Scientist: The target is Ribonuclease P protein component 2 from Candidatus Bathyarchaeota archaeon: MCDKEGGGLPRRVRRRYIAVKIDSNQAIKKEEVFYAIWDSILKMFGEYGASQTDLRLIDYDSENRQAILRCSHDALPLVKASIPCVTRIGGGAAAIHIQLVSGTLNSLRRKLTKQTKKSNSAMPR

The starting nanobody is: ELQLVESGGGLVQAGGSLTVSCAASGFLFRLYLMGWSRQAPGKERELVAYIFPQDITSYEDTVKGRFTISRDNAKNTLYLQMNSLKPEDTAMYYCARVDIYNRKLLYWGQGTQVTVSG

The two are predicted to dock like this:
């Protein structure tokens, strides 16, 4: 099957933004975070599933071990299912935790700021 | 059936430029982490550049600013543009599928020789 829609121009896709926190004993580079998630998607959902995601790494804060990912709306369930399955990043043991999902980057960042201020007094672990 | 075929190597003078390329087949090229490694005589193979799906790139410090990795997913082709070449860049250059978990190559081609004189 060929994806030659709309005279060759890319079709716009609804986007979703996912904030994640990375747990690891080692320093982690942004490309290692991206690849760990991408490889998990490939392993769980194959090449067809991975090709649907339009997964991108938008931001990585190495000091706070936080990343922001973007994917297509329709692939959000696949991406969300794959992230908890990551057990290694860059050869070391690691875990990736979904913090928030949002339809816009600005809304996501605003919610992250509010969540950080409330986190230890309001949320059980 | 997975094949990686490098080309474009040759002799070039120090300070010159050269682009090597790699034709890939037998897998969905755009979905995988690809890279260039090199091996000089008597030395261990080193990964010098790699490119992720969605075109995130990374470079070894000794080539950063001089080398550019890119890919053309429509042609299943990986490229390495090498500028400001030095004699120490002389090596066999290999196109590879990379496992960054273990920082090693999964598959690689036969290589293309780059020789920098002067």
């Amino acid at each position: 099957m060929c994806d030659k829609e709309g005279g060759g121009l890319p079709r716009r896709v609804r986007r979703r933004y996912i904030a994640v926190k990375i747990d690891s004993n080692q320093a982690i580079k942004k490309e290692e975070v991206f690849y760990a998630i991408w490889d998990s998607i490939l392993k769980m959902f194959g090449e067809y599933g991975a090709s649907q995601t339009d997964l991108r790494l938008i931001d990585y804060d190495s000091e706070n071990r936080q990343a922001i990912l973007r994917c297509s709306h329709d692939a959000l369930p696949l991406v969300k299912a794959s992230i908890p399955c990551v057990t290694r990043i860059g050869g070391g043991a690691a875990a990736i935790h979904i913090q928030l999902v949002s339809g816009t980057l600005n809304s996501l960042r605003r919610k992250l700021t509010k969540q950080t201020k409330k986190s230890n007094s309001a949320m059980p672990r | 059936e997975l094949q990686l075929v490098e080309s474009g190597g040759g002799l070039v003078q120090a300070g010159g430029s050269l682009t090597v390329s790699c034709a890939a087949s037998g897998f969905l090229f755009r979905l995988y982490l690809m890279g260039w490694s090199r091996q000089a005589p008597g030395k261990e193979r080193e990964l010098v550049a790699y490119i992720f799906p969605q075109d995130i790139t990374s470079y070894e410090d000794t080539v950063k600013g001089r080398f550019t990795i890119s890919r053309d997913n429509a042609k299943n082709t990986l490229y390495l543009q090498m500028n400001s070449l030095k004699p120490e860049d002389t090596a066999m250059y290999y196109c590879a599928r990379v496992d960054i978990y273990n920082r090693k190559l999964l598959y690689w081609g036969q290589g293309t020789q780059v020789t920098v004189s002067g």

All structures and outcomes here are computed predictions, not measurements.

Numbering each chain sequentially, the first round makes the binder swaps R30Y+Q54L+I100V+R103W. What do the old residues touch?

Colleague: R30 grazes target S51, Q54 meets target F34, L55 and R56, I100 rests on target Y35, and R103 salt-bridges target E32 near K29. The combination is predicted to be harmful. No reliable pose emerges to explain why.

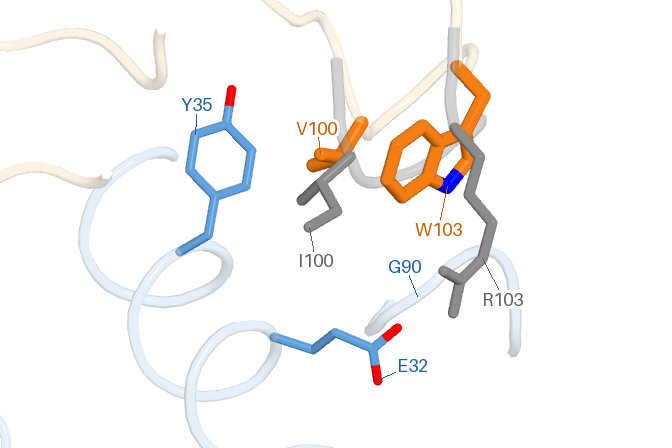
I100V+R103W overlaid on the earlier pose, with old side chains gray, new ones orange, and target E32, Y35 and G90 blue. Each close-up shows one of several predicted models, with close polar atoms joined by dashes; the description keeps to bonds found in a majority of the models.

Scientist: What about Y32M+Y50H+S58R+I100Q?

Colleague: Y32 and S58 hydrogen-bond to target E47 and E31 respectively, I100 touches target Y35, and Y50 has no lasting partner. This set is also predicted to be harmful, and its placement is too uncertain to interpret.

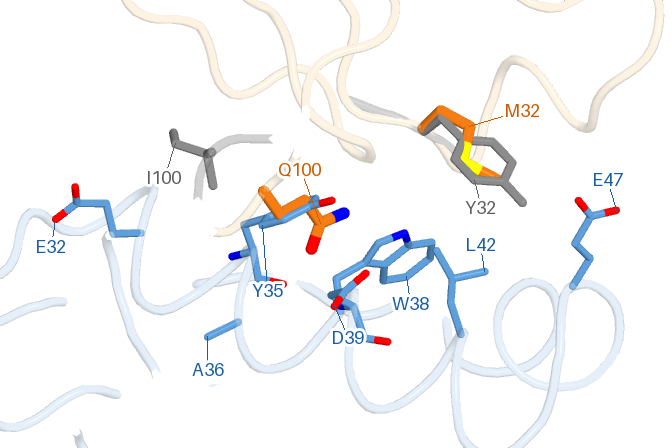
I100Q+Y32M overlaid on the earlier pose near target Y35 and E47.

Scientist: And Y32F+F52Y+Y101F+N102D?

Colleague: Y32 bonds to target E47, F52 lies against target E31, F34 and Y35, and Y101 meets target A36 and D39. N102 makes no consistent contact. The swaps are predicted to be harmful, with no dependable pose, so the starting design stays.

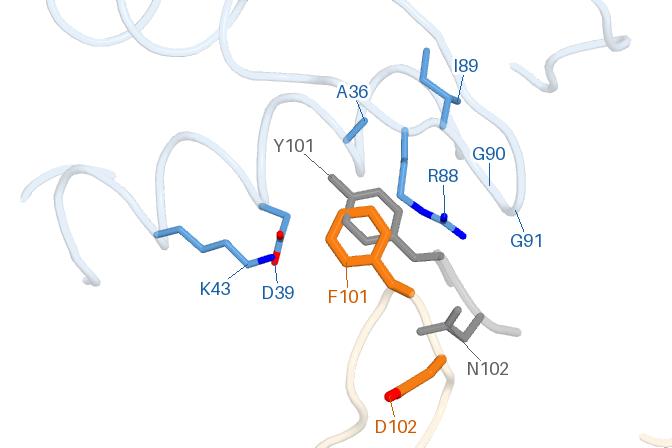
Y101F+N102D beside target A36, D39 and R88.

Scientist: What does L31F do alone?

Colleague: L31, in CDR1, touches target W38, E47 and S51, and its backbone bonds to W38. The swap is predicted to be very helpful and carries forward. F31 keeps those contacts and adds target L42 and A50, so the larger ring probably fills this partly hydrophobic patch better.

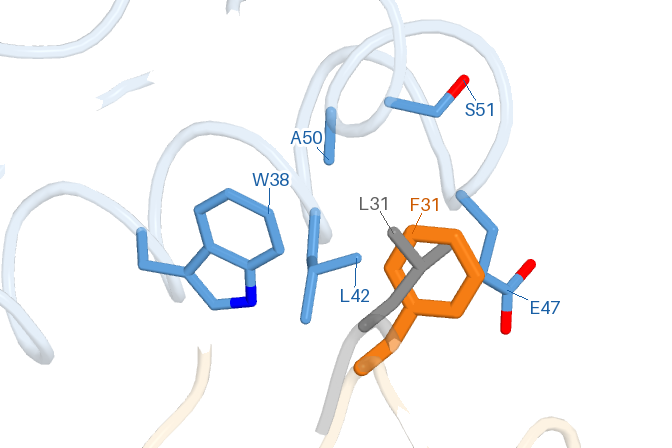
L31F among target W38, L42, E47, A50 and S51.

Scientist: Building on that, how does S58T+Y101L fare?

Colleague: S58 hydrogen-bonds to target E31, while Y101 bonds to target D39 and leans on Y35 and R88. The pair is predicted to be harmful. T58 only brushes E31, and L101 touches target A36 and D39 and gains a backbone bond to G91. Losing the side-chain hydrogen bonds may outweigh the gains.

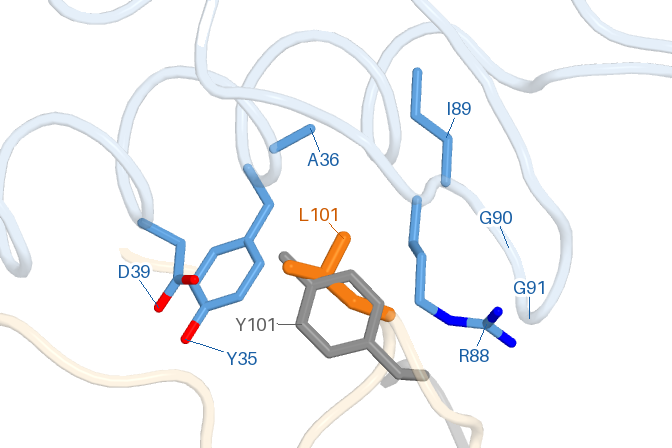
Y101L near target A36, D39 and G91.

Scientist: And Q54M+Y101N?

Colleague: Q54 touches target F34 and bonds to the L55 backbone, and Y101 again contacts target Y35, D39 and R88. Predicted to be helpful, this pair gives the best design so far. M54 lies against target F34 and W38. N101 keeps tyrosine's partners and adds backbone bonds to target R88 and G91, while its CDR3 neighbours also bond to that loop. A smaller polar residue may let the loops approach, though neither swap is isolated.

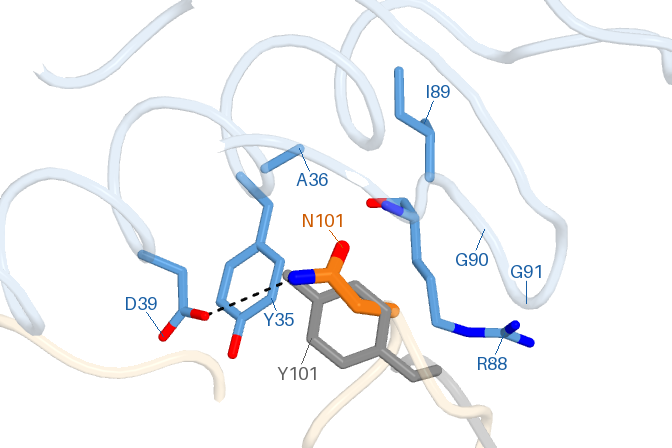
Y101N beside target D39, R88 and G91.

Scientist: What happens with Y32M+D99Y+N102D+R103Y?

Colleague: Y32 contacts target L42 and E47, D99 skims target Y35, N102 bonds to target R88, and R103 engages target G90 and G91. Together the swaps are predicted to be very harmful. Lost hydrogen bonds could contribute, but there is no trustworthy pose to check.

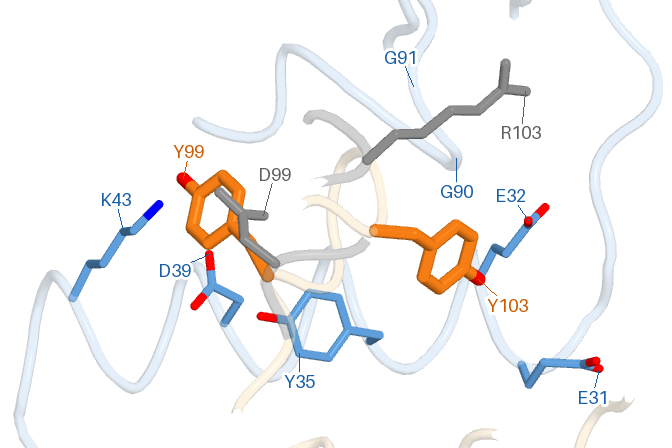
R103Y+D99Y overlaid on the earlier pose near target Y35, G90 and G91.

Scientist: How about L28T+F31L+M54S+I100F?

Colleague: L28 touches target E47, F31 fills the target's W38 patch, M54 meets target F34 and W38, and I100 contacts target Y35 and G91. This round is predicted to be harmful. T28 hydrogen-bonds to E47 and F100 reaches target E32, Y35 and G90, but L31 covers less, S54 loses contact, and binder N101 loses hydrogen bonds. Those losses probably dominate.

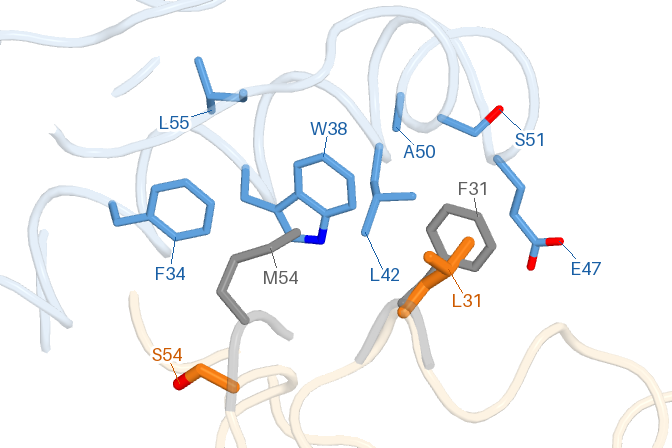
F31L+M54S near target F34, W38 and L42.

Scientist: And L28Q+F52N+I56H+I100F?

Colleague: L28 and I100 start as before, F52 rests on target E31 and Y35, and I56 grazes E31. The set is predicted to be very harmful. Q28 still touches target E47 and F100 meets target E32 and Y35, but N52 merely skims target F34 and H56 has no stable partner. Removing the ring at binder position 52 is a plausible cause.

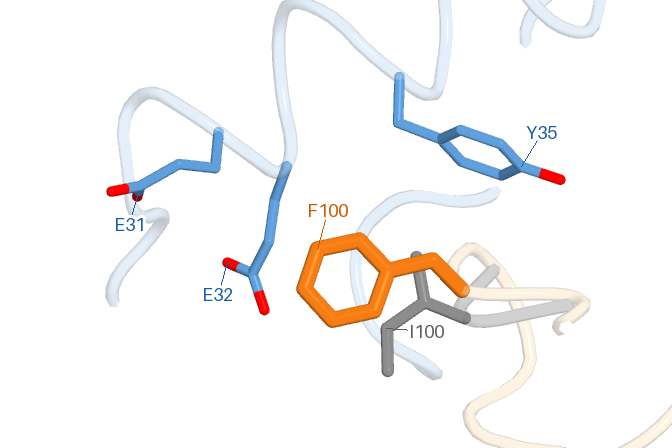
I100F beside target E31, E32 and Y35.

Scientist: What comes of I100Y+R103Y?

Colleague: I100 touches target Y35 and shares a backbone bond with G91, while R103 lies along target G90 and G91. These tyrosines are predicted to be very harmful. Y100 meets target Y35, W38 and D39, and Y103 bonds to target E32. Both trade loop contacts for helix contacts, apparently a poor exchange.

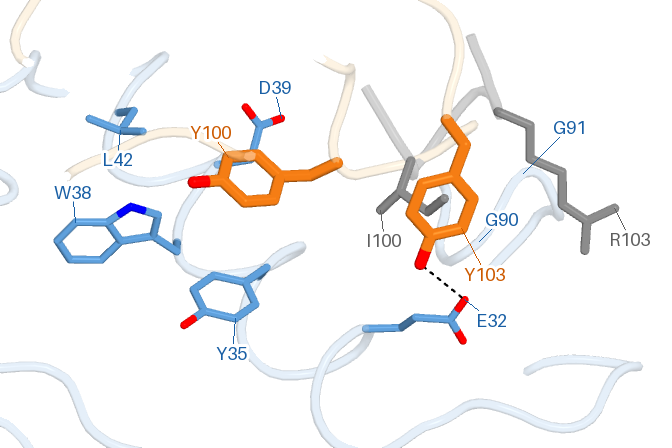
I100Y+R103Y with target E32, Y35, D39 and G90.

Scientist: And V98I+N101D?

Colleague: The V98 backbone bonds to target Y35, and N101 links target Y35, D39, R88 and G91. This pair, too, is predicted to be very harmful. I98 loses contact, and D101 holds only a bond to the G91 backbone. Repulsion between the new carboxylate and target D39 may unsettle CDR3.

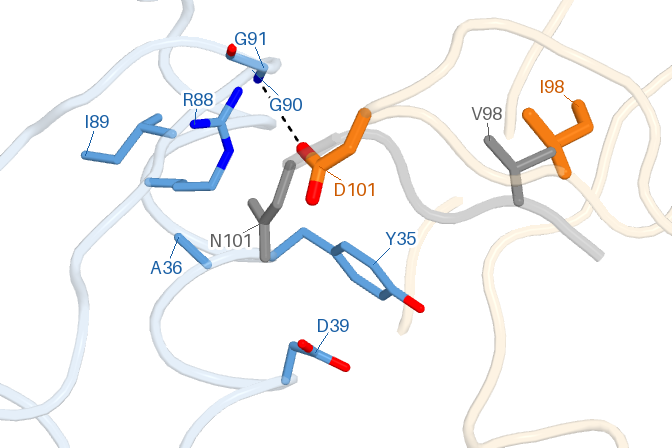
N101D+V98I near target Y35, D39, R88 and G91.

Scientist: How does D55G+I56T+T57A+I100F fare?

Colleague: D55 has no lasting partner, I56 and T57 brush target E31, and I100 contacts target Y35 and G91. The combination is predicted to be helpful, and all its swaps carry forward. T56 settles against E31, while G55 and A57 make no consistent contact. F100 spans target E32, Y35, I89 and G90, perhaps usefully bridging helix and loop. However, I100F also appears in losing rounds and cannot take sole credit.

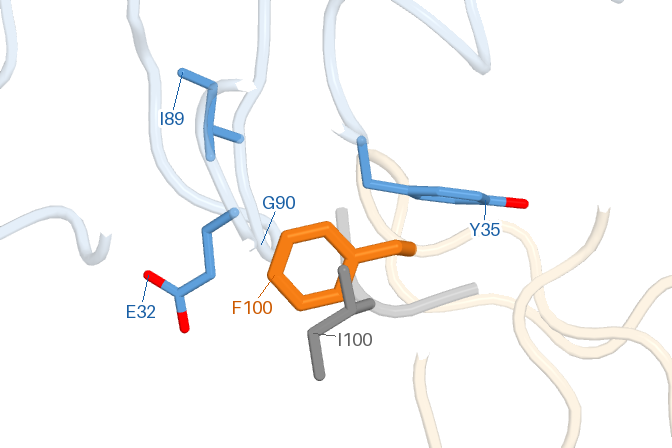
I100F among target E32, Y35, I89 and G90.

Scientist: From there, what about L28T+F31L+T56V+N102D?

Colleague: L28 contacts target E47, F31 covers target W38, L42, E47 and S51, T56 touches target E31, and N102 grazes target K43 and R88. The swaps are predicted to be very harmful. T28 adds a bond to E47, but L31 loses S51, V56 only skims E31, and D102 brushes target G91. The pose shifts, possibly because leucine anchors CDR1 less well.

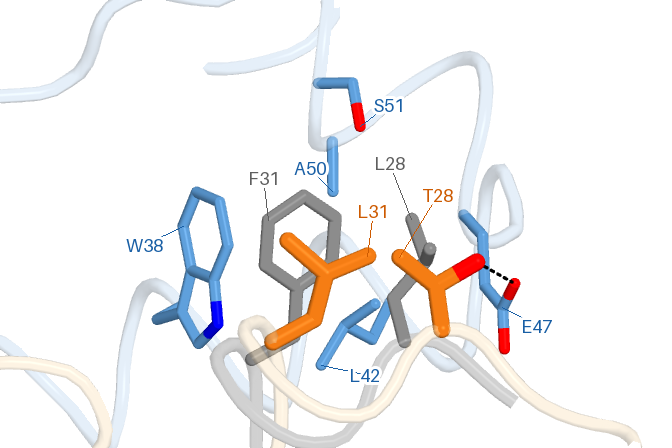
F31L+L28T near target W38, L42, E47 and S51.

Scientist: And L28T by itself?

Colleague: L28 rests against target E47 and bonds to it through the backbone. The swap is predicted to be harmless, leaving the best design so far in place. T28 keeps the backbone bond and exchanges packing for another hydrogen bond, seemingly an even trade. That suggests the previous round's loss comes from its other swaps.

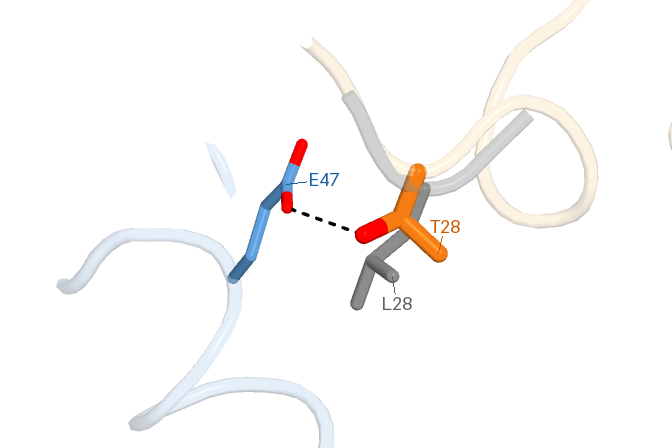
L28T beside target E47.

Scientist: What about L28H+F31I+F52E+D99E?

Colleague: L28 and F31 start as before, F52 covers target E31, E32 and Y35, and D99 salt-bridges target K43 near D39. This set is predicted to be very harmful. Binder E52 might be repelled by the target's glutamates, but without a credible pose that remains a guess.

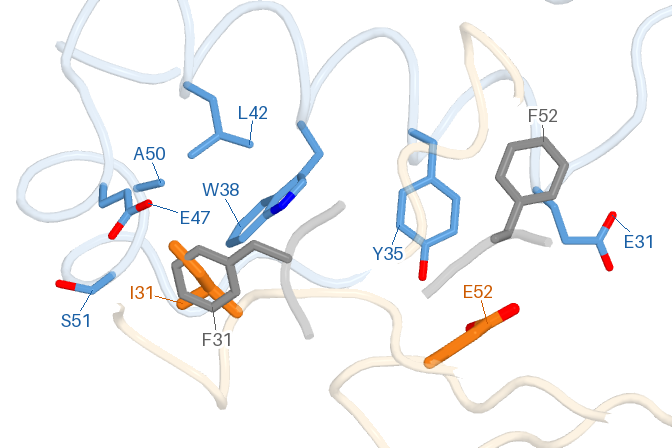
F31I+F52E near target E31, Y35 and W38.

Scientist: Which design comes out best overall?

Colleague: The one carrying L31F+Q54M+D55G+I56T+T57A+I100F+Y101N, predicted to be far better than the start, with a confidently modelled interface: ELQLVESGGGLVQAGGSLTVSCAASGFLFRFYLMGWSRQAPGKERELVAYIFPMGTASYEDTVKGRFTISRDNAKNTLYLQMNSLKPEDTAMYYCARVDFNNRKLLYWGQGTQVTVSG

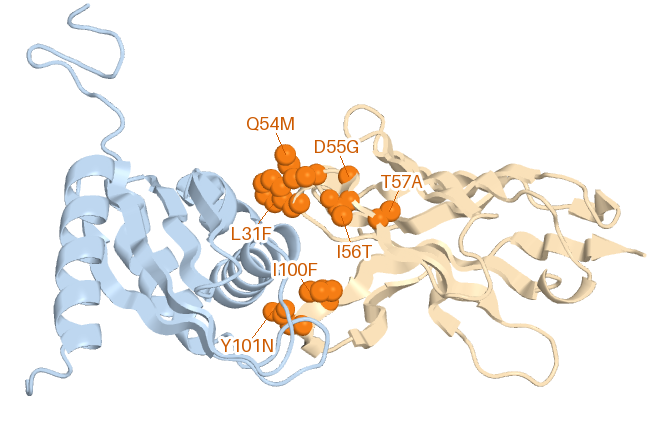
The whole complex, with the target pale blue, the binder pale orange and the changed side chains as orange spheres.

Scientist: So what does this target want from a binder?

Colleague: The predictions favor aromatic rings against its helical surface. The clearest case is binder F31, beside target W38 and L42. Binder F52 and F100 both meet target Y35, though their support comes from combined swaps.

They also favor polar contacts around those rings. Small, neutral N101 bonds to the target's R88 to G91 loop, with binder R103 alongside, while binder Y32 bonds to target E47 and binder D99 pairs with target K43. Position 28 accepts leucine or threonine.

With less certainty about individual causes, they argue against shrinking binder F31 or F52, placing acids at 52 or 101 near the target's own, and drawing CDR3 away from the target's loop.